Side-chain swaps in a nanobody against acylphosphatase

Target, acylphosphatase: MAQKTIRAVVSGRVQGVCFRAYTREAALRYGVKGWVRNLPDGSVEALVSGDADRVERMIAWLHQGPPSSRVSRVTLEEIEPPDEQFTAFEIRYW

Starting nanobody: AVQLQASGGGFVQPGGSLRLSCAASGFTFSDYIMGWFRQAPGKEREFVSAIFWSGGITYYADSVKGRFTISRDNSKNTVYLQMNSLRAEDTATYYCARNNPRSYGSLDSESTYDVWGQGTQVTVSS

The site spans a target helix around Glu56, the neighboring strands carrying Lys4, Ile6 and Arg73 to Glu78, and the loop at Glu80. The nanobody's CDR2 loop lies against the helix, CDR3 follows the stretch from Leu76 to Glu80, and CDR1 reaches Lys4. Numbering is sequential along each chain, and residues below belong to the nanobody unless assigned to the target.

All structures and effects on binding are computed, and none has been tested by experiment. Each mutant is made from, and compared with, the best design so far, and swaps carry forward only where stated.

1. Ser54 in CDR2 hydrogen-bonds to target Glu56 through both backbone and side chain. What does S54G do? Prediction: It is expected to hurt. Glycine keeps only the backbone bond, and the nanobody shifts. Trp53 gains hydrogen bonds, but these apparently do not make up for the missing hydroxyl.

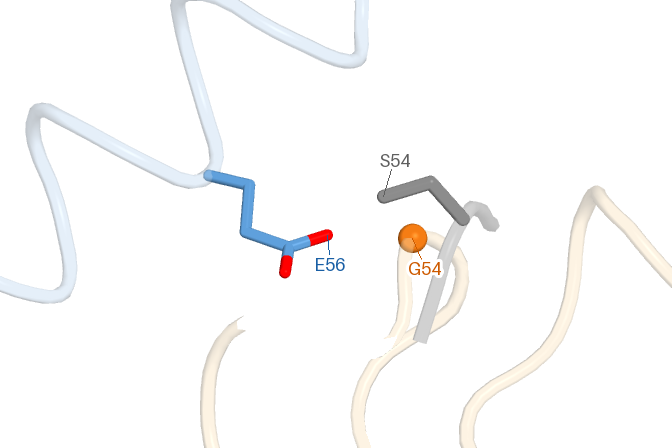
S54G beside target Glu56, with the old side chain gray, the new one orange and target residues blue. These views use one predicted model apiece and draw its polar contacts as dashes; the text follows the consensus of the predictions, so the two can differ.

2. Tyr59 in CDR2 only grazes target Val74, Thr75 and Leu76, while Asn99 in CDR3 brushes target Glu78. How do Y59F and N99R fare together? Prediction: The calculation strongly favors the pair, and both are kept. In a shifted pose, Phe59 rests against target His63, Arg99 hydrogen-bonds to the backbone of target Leu76, and Pro101 pairs backbones with target Glu78. Firmer contacts on both helix and strand probably explain the gain, though neither swap can be credited alone.

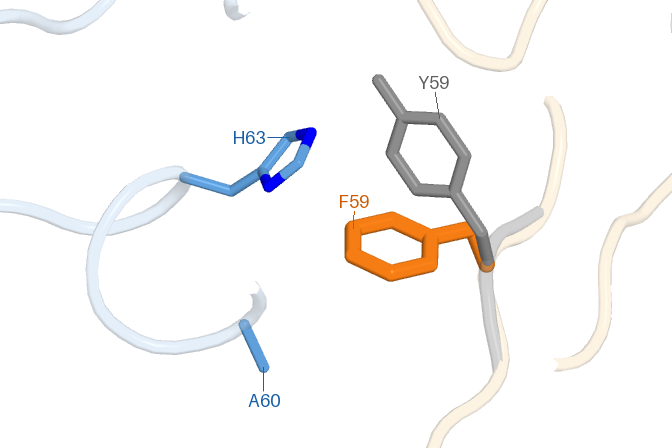
Y59F near target Ala60 and His63, with the old binder laid onto the new pose.

3. In this pose, Ser54 still makes both kinds of bond to target Glu56. How does S54G fare here? Prediction: The mutant is disfavored. The side-chain bond disappears, as does the Trp53 backbone bond to that glutamate. New backbone bonds from Gly56 and Ile57 seem an inadequate substitute.

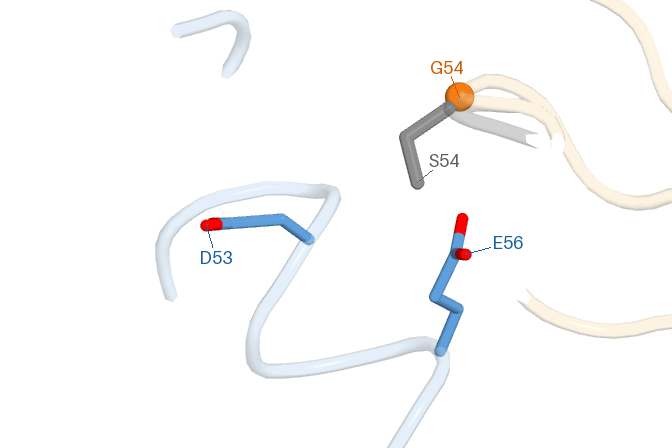
S54G with target Asp53 and Glu56.

4. Tyr104 in CDR3 lies against target Thr75 and hydrogen-bonds to it. What follows from Y104T? Prediction: This swap is expected to help and joins the best design so far. Thr104 bonds to target Glu77 instead. Its short side chain may position a hydroxyl well for the carboxylate, a good hydrogen-bond acceptor.

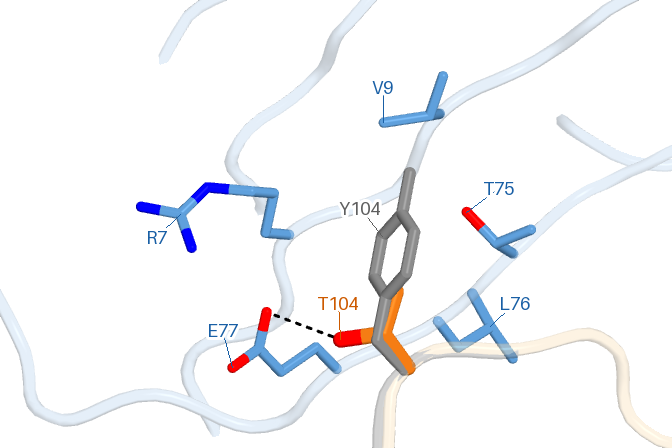
Y104T among target Arg7, Val9, Thr75, Leu76 and Glu77.

5. With Thr104 now bonded to target Glu77, what does T104L do? Prediction: The calculation disfavors it. Leucine touches the glutamate but cannot hydrogen-bond through its side chain. Covering a charge with hydrocarbon probably costs more than Ser106 recovers through new contacts with target Arg73.

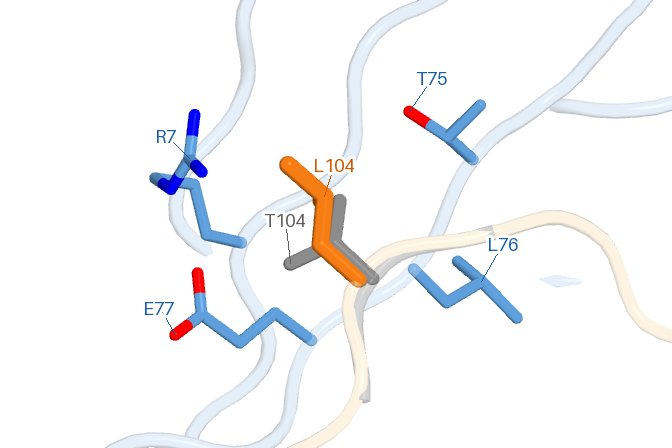
T104L with target Arg7, Thr75, Leu76 and Glu77.

6. Phe52 in CDR2 sits against target Glu56 and Ile59. What if F52Y adds a hydroxyl to the ring? Prediction: It is expected to hurt badly. Tyrosine keeps the same partners, while Ile57 loses target Arg57 and Ser106 bonds to target Arg73. These changes hardly explain so large an effect, though the hydroxyl may be buried without a partner.

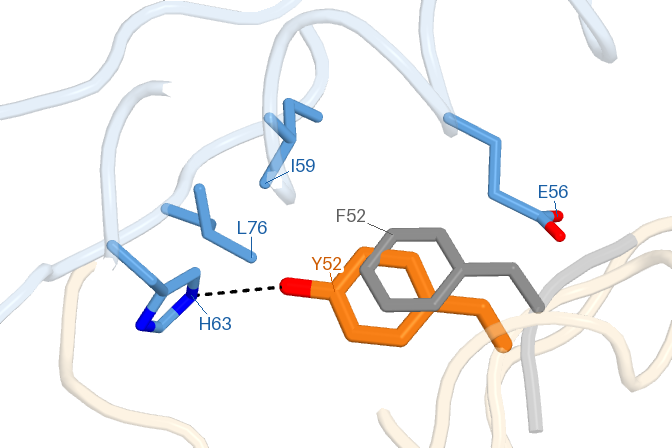
F52Y among target Glu56, Ile59, His63 and Leu76.

7. In CDR3, Gly105 pairs backbones with target Leu76, and Leu107 leans on the same residue. What happens with G105A and L107H? Prediction: Together they are strongly disfavored. Ala105 scarcely reaches that leucine, His107 finds no lasting contact, and Thr104 loses its bond to target Glu77. The loop seems to loosen from the strand, and either swap could be responsible.

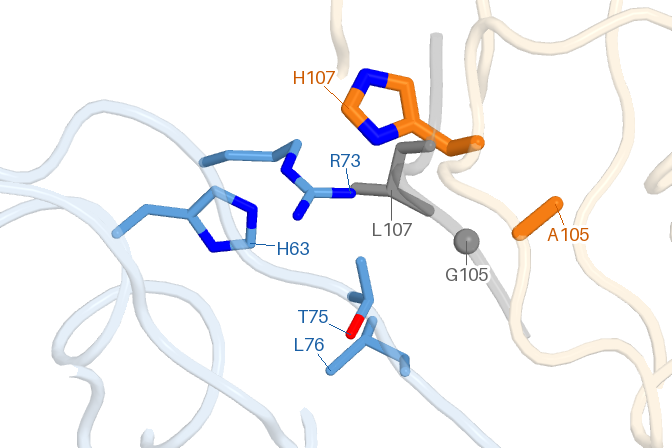
G105A and L107H with target His63, Arg73, Thr75 and Leu76.

8. Asp31 in CDR1 hydrogen-bonds through its backbone to target Lys4. What comes of removing its charge with D31N? Prediction: The calculation is essentially indifferent, so Asp31 stays. Asparagine makes the same backbone bond, suggesting that the charge matters little.

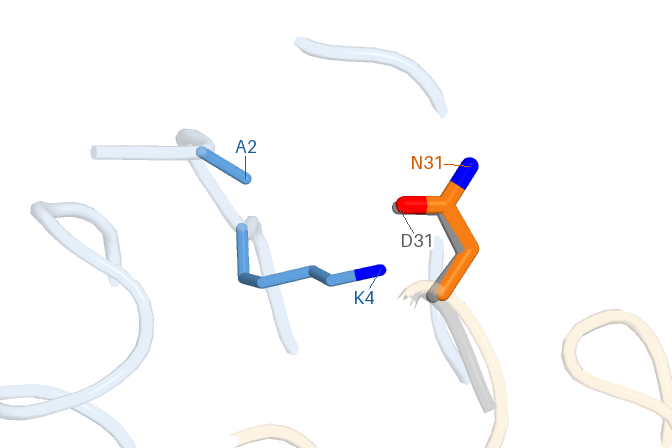
D31N beside target Ala2 and Lys4.

9. Ser54 now touches target Met1 as well as bonding to target Glu56. What does S54G do with Thr104 in place? Prediction: Again it is expected to hurt. Of those contacts, glycine retains only the backbone bond, while Gly56 replaces Trp53 as a backbone partner of the glutamate. The lost hydroxyl remains the likely cause.

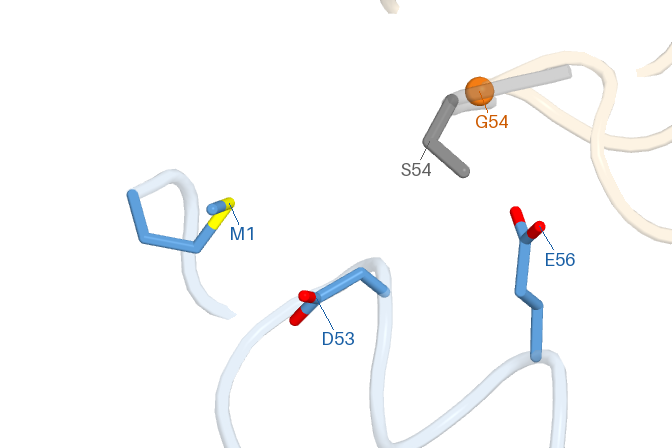
S54G with target Met1, Asp53 and Glu56.

10. Gly105 makes its backbone bond to target Leu76. How does G105I fare on its own? Prediction: The calculation disfavors it heavily. Ile105 holds no stable contact, Thr104 lets go of target Glu77, and Leu107 leaves target Leu76. As the alanine-containing mutant also suggests, this close backbone approach may leave no room for a side chain.

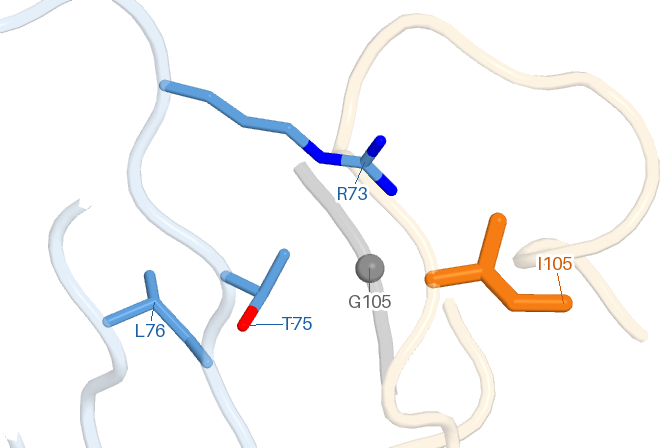
G105I near target Arg73, Thr75 and Leu76.

11. What if S54N puts an amide in place of the serine that touches target Met1 and bonds to target Glu56? Prediction: This is expected to hurt greatly. Asn54 keeps just the backbone bond, and Ile57 parts from target Arg57. Like glycine, asparagine fails to replace the hydroxyl bond, and its bulk may add crowding.

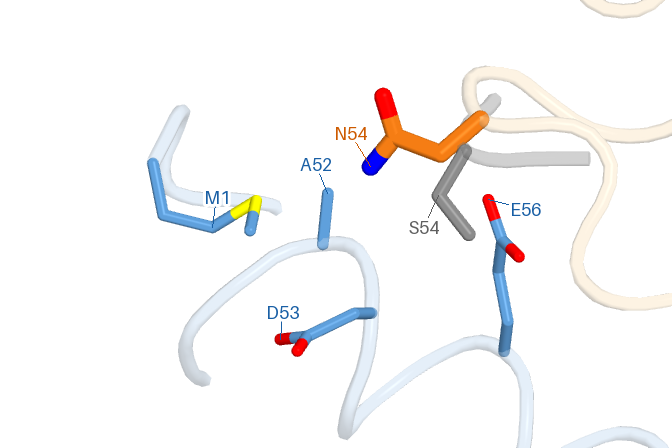
S54N among target Met1, Ala52, Asp53 and Glu56.

12. Leu107 nestles against target Leu76. What is the effect of L107N? Prediction: The swap is disfavored. Asn107 gives up that contact and only skims target His63. Although similar in size, a polar amide is probably a poorer neighbor for the target's leucine.

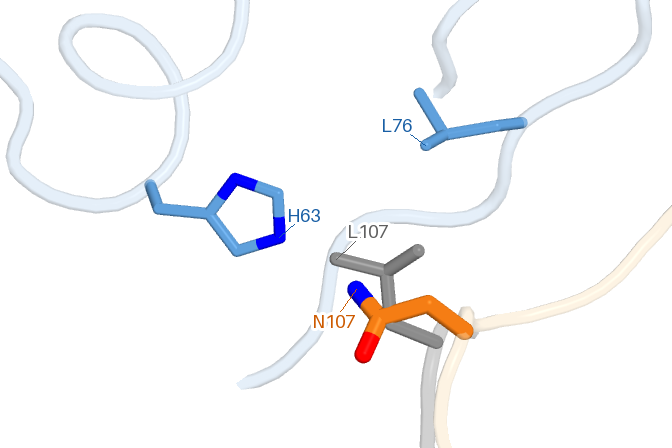
L107N with target His63 and Leu76.

13. What does F52K do in place of the ring that meets target Glu56 and Ile59? Prediction: It is expected to hurt severely. The nanobody cannot be placed reliably, so no new contacts can be read. Lysine could in principle pair with glutamate, but this result and F52Y suggest that the position needs a wholly nonpolar side chain.

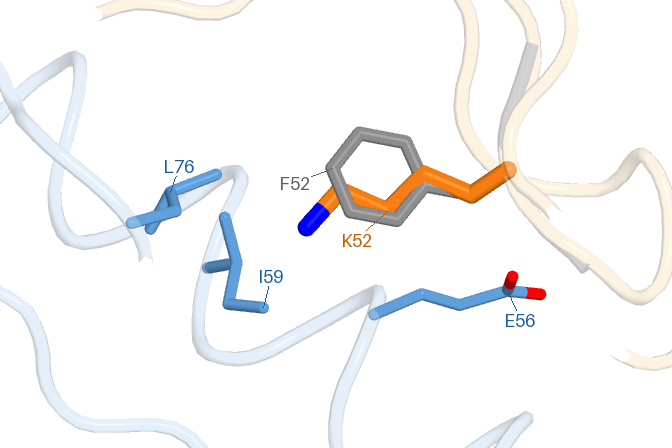
F52K laid onto the earlier design's pose, with target Glu56, Ile59 and Leu76.

14. Arg99 bonds to the backbone of target Leu76, while Ser106 lightly brushes target Arg73, Val74 and Thr75. What about R99H with S106F? Prediction: The pair is strongly disfavored by the calculation, and the binding geometry becomes uncertain. Histidine may fall short of the strand, or phenylalanine may crowd it, but their effects cannot be separated.

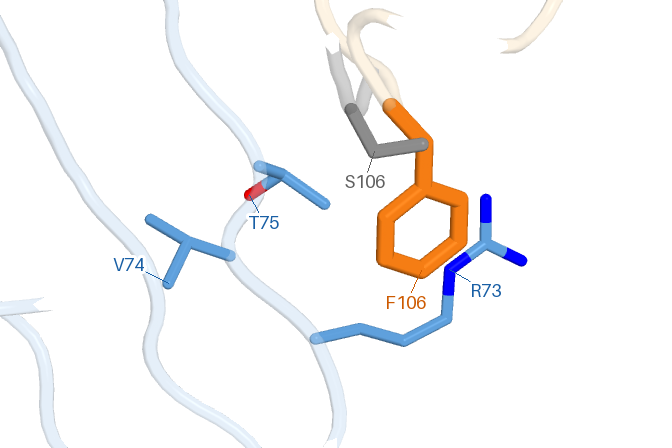
S106F beside target Arg73, Val74 and Thr75.

15. Ile57 in CDR2 lies on the target helix at Glu56, Arg57 and Ala60. How does I57R fare? Prediction: The calculation sharply disfavors this mutant and yields no dependable complex. A long, charged side chain may fit poorly here and be repelled by the target's own arginine.

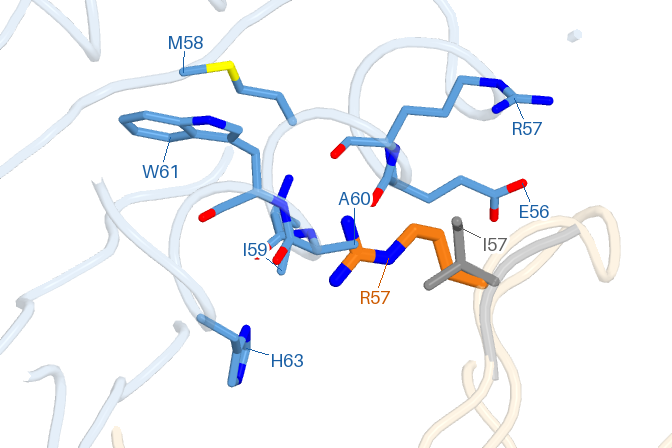
I57R laid onto the earlier design's pose, with target residues including Glu56, Arg57 and Ala60.

16. What if I57V shortens the same isoleucine, which contacts target Glu56, Arg57 and Ala60? Prediction: It is expected to help, and it is kept. Valine retains those partners, Gly56 adds a backbone bond to target Glu56, and Arg102 meets target Ile79. A smaller nonpolar branch may let CDR2 settle more comfortably on the helix.

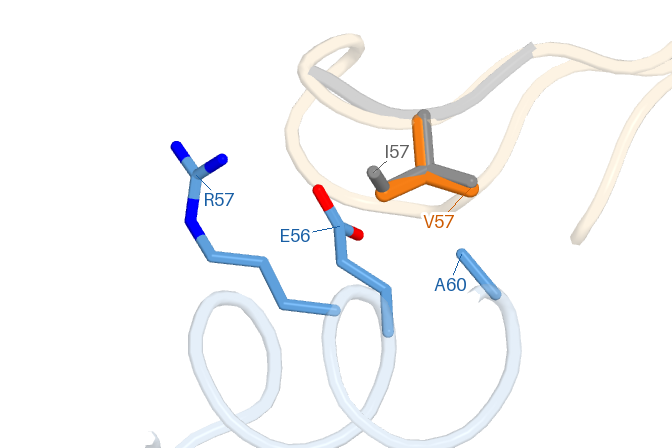
I57V with target Glu56, Arg57 and Ala60.

The best design overall carries I57V, Y59F, N99R and Y104T. The calculation strongly favors it over the start and models its interface with confidence.

Final nanobody: AVQLQASGGGFVQPGGSLRLSCAASGFTFSDYIMGWFRQAPGKEREFVSAIFWSGGVTFYADSVKGRFTISRDNSKNTVYLQMNSLRAEDTATYYCARRNPRSTGSLDSESTYDVWGQGTQVTVSS

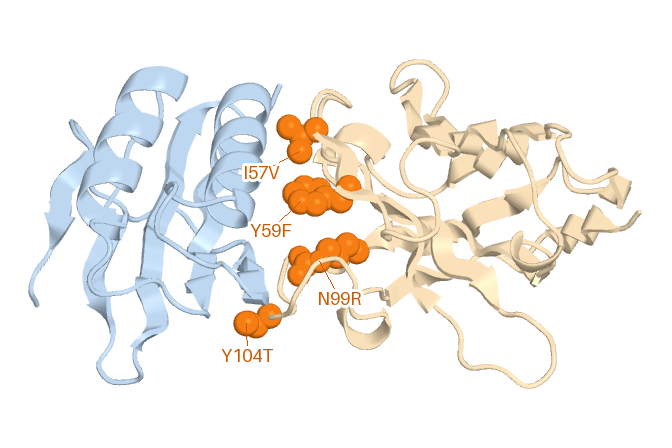
The whole final complex, target pale blue and binder pale orange, with side chains that differ from the start as orange spheres.

What does this target want from a binder? Along the helix, the predictions favor closely fitted nonpolar side chains around a hydrogen-bonded target Glu56. Ser54 supplies the hydroxyl, Phe52 a plain aromatic ring and Val57 a compact branch. Trp53, never varied, spans the helix and the adjacent strand.

Along the target's Leu76 strand, they favor a small hydrogen-bonding Thr104, glycine at 105 for backbone pairing, and a hydrophobic Leu107. Arg99 on that strand and Phe59 at target His63 are favored as a pair. Pro101 and Arg102, also never varied, add a backbone bond to target Glu78 and a salt bridge to target Glu80, respectively.

The predictions argue against polar or charged groups at 52, glycine or asparagine at 54, arginine at 57, leucine at 104, bulk at 105 and polar side chains at 107, as well as His99 combined with Phe106.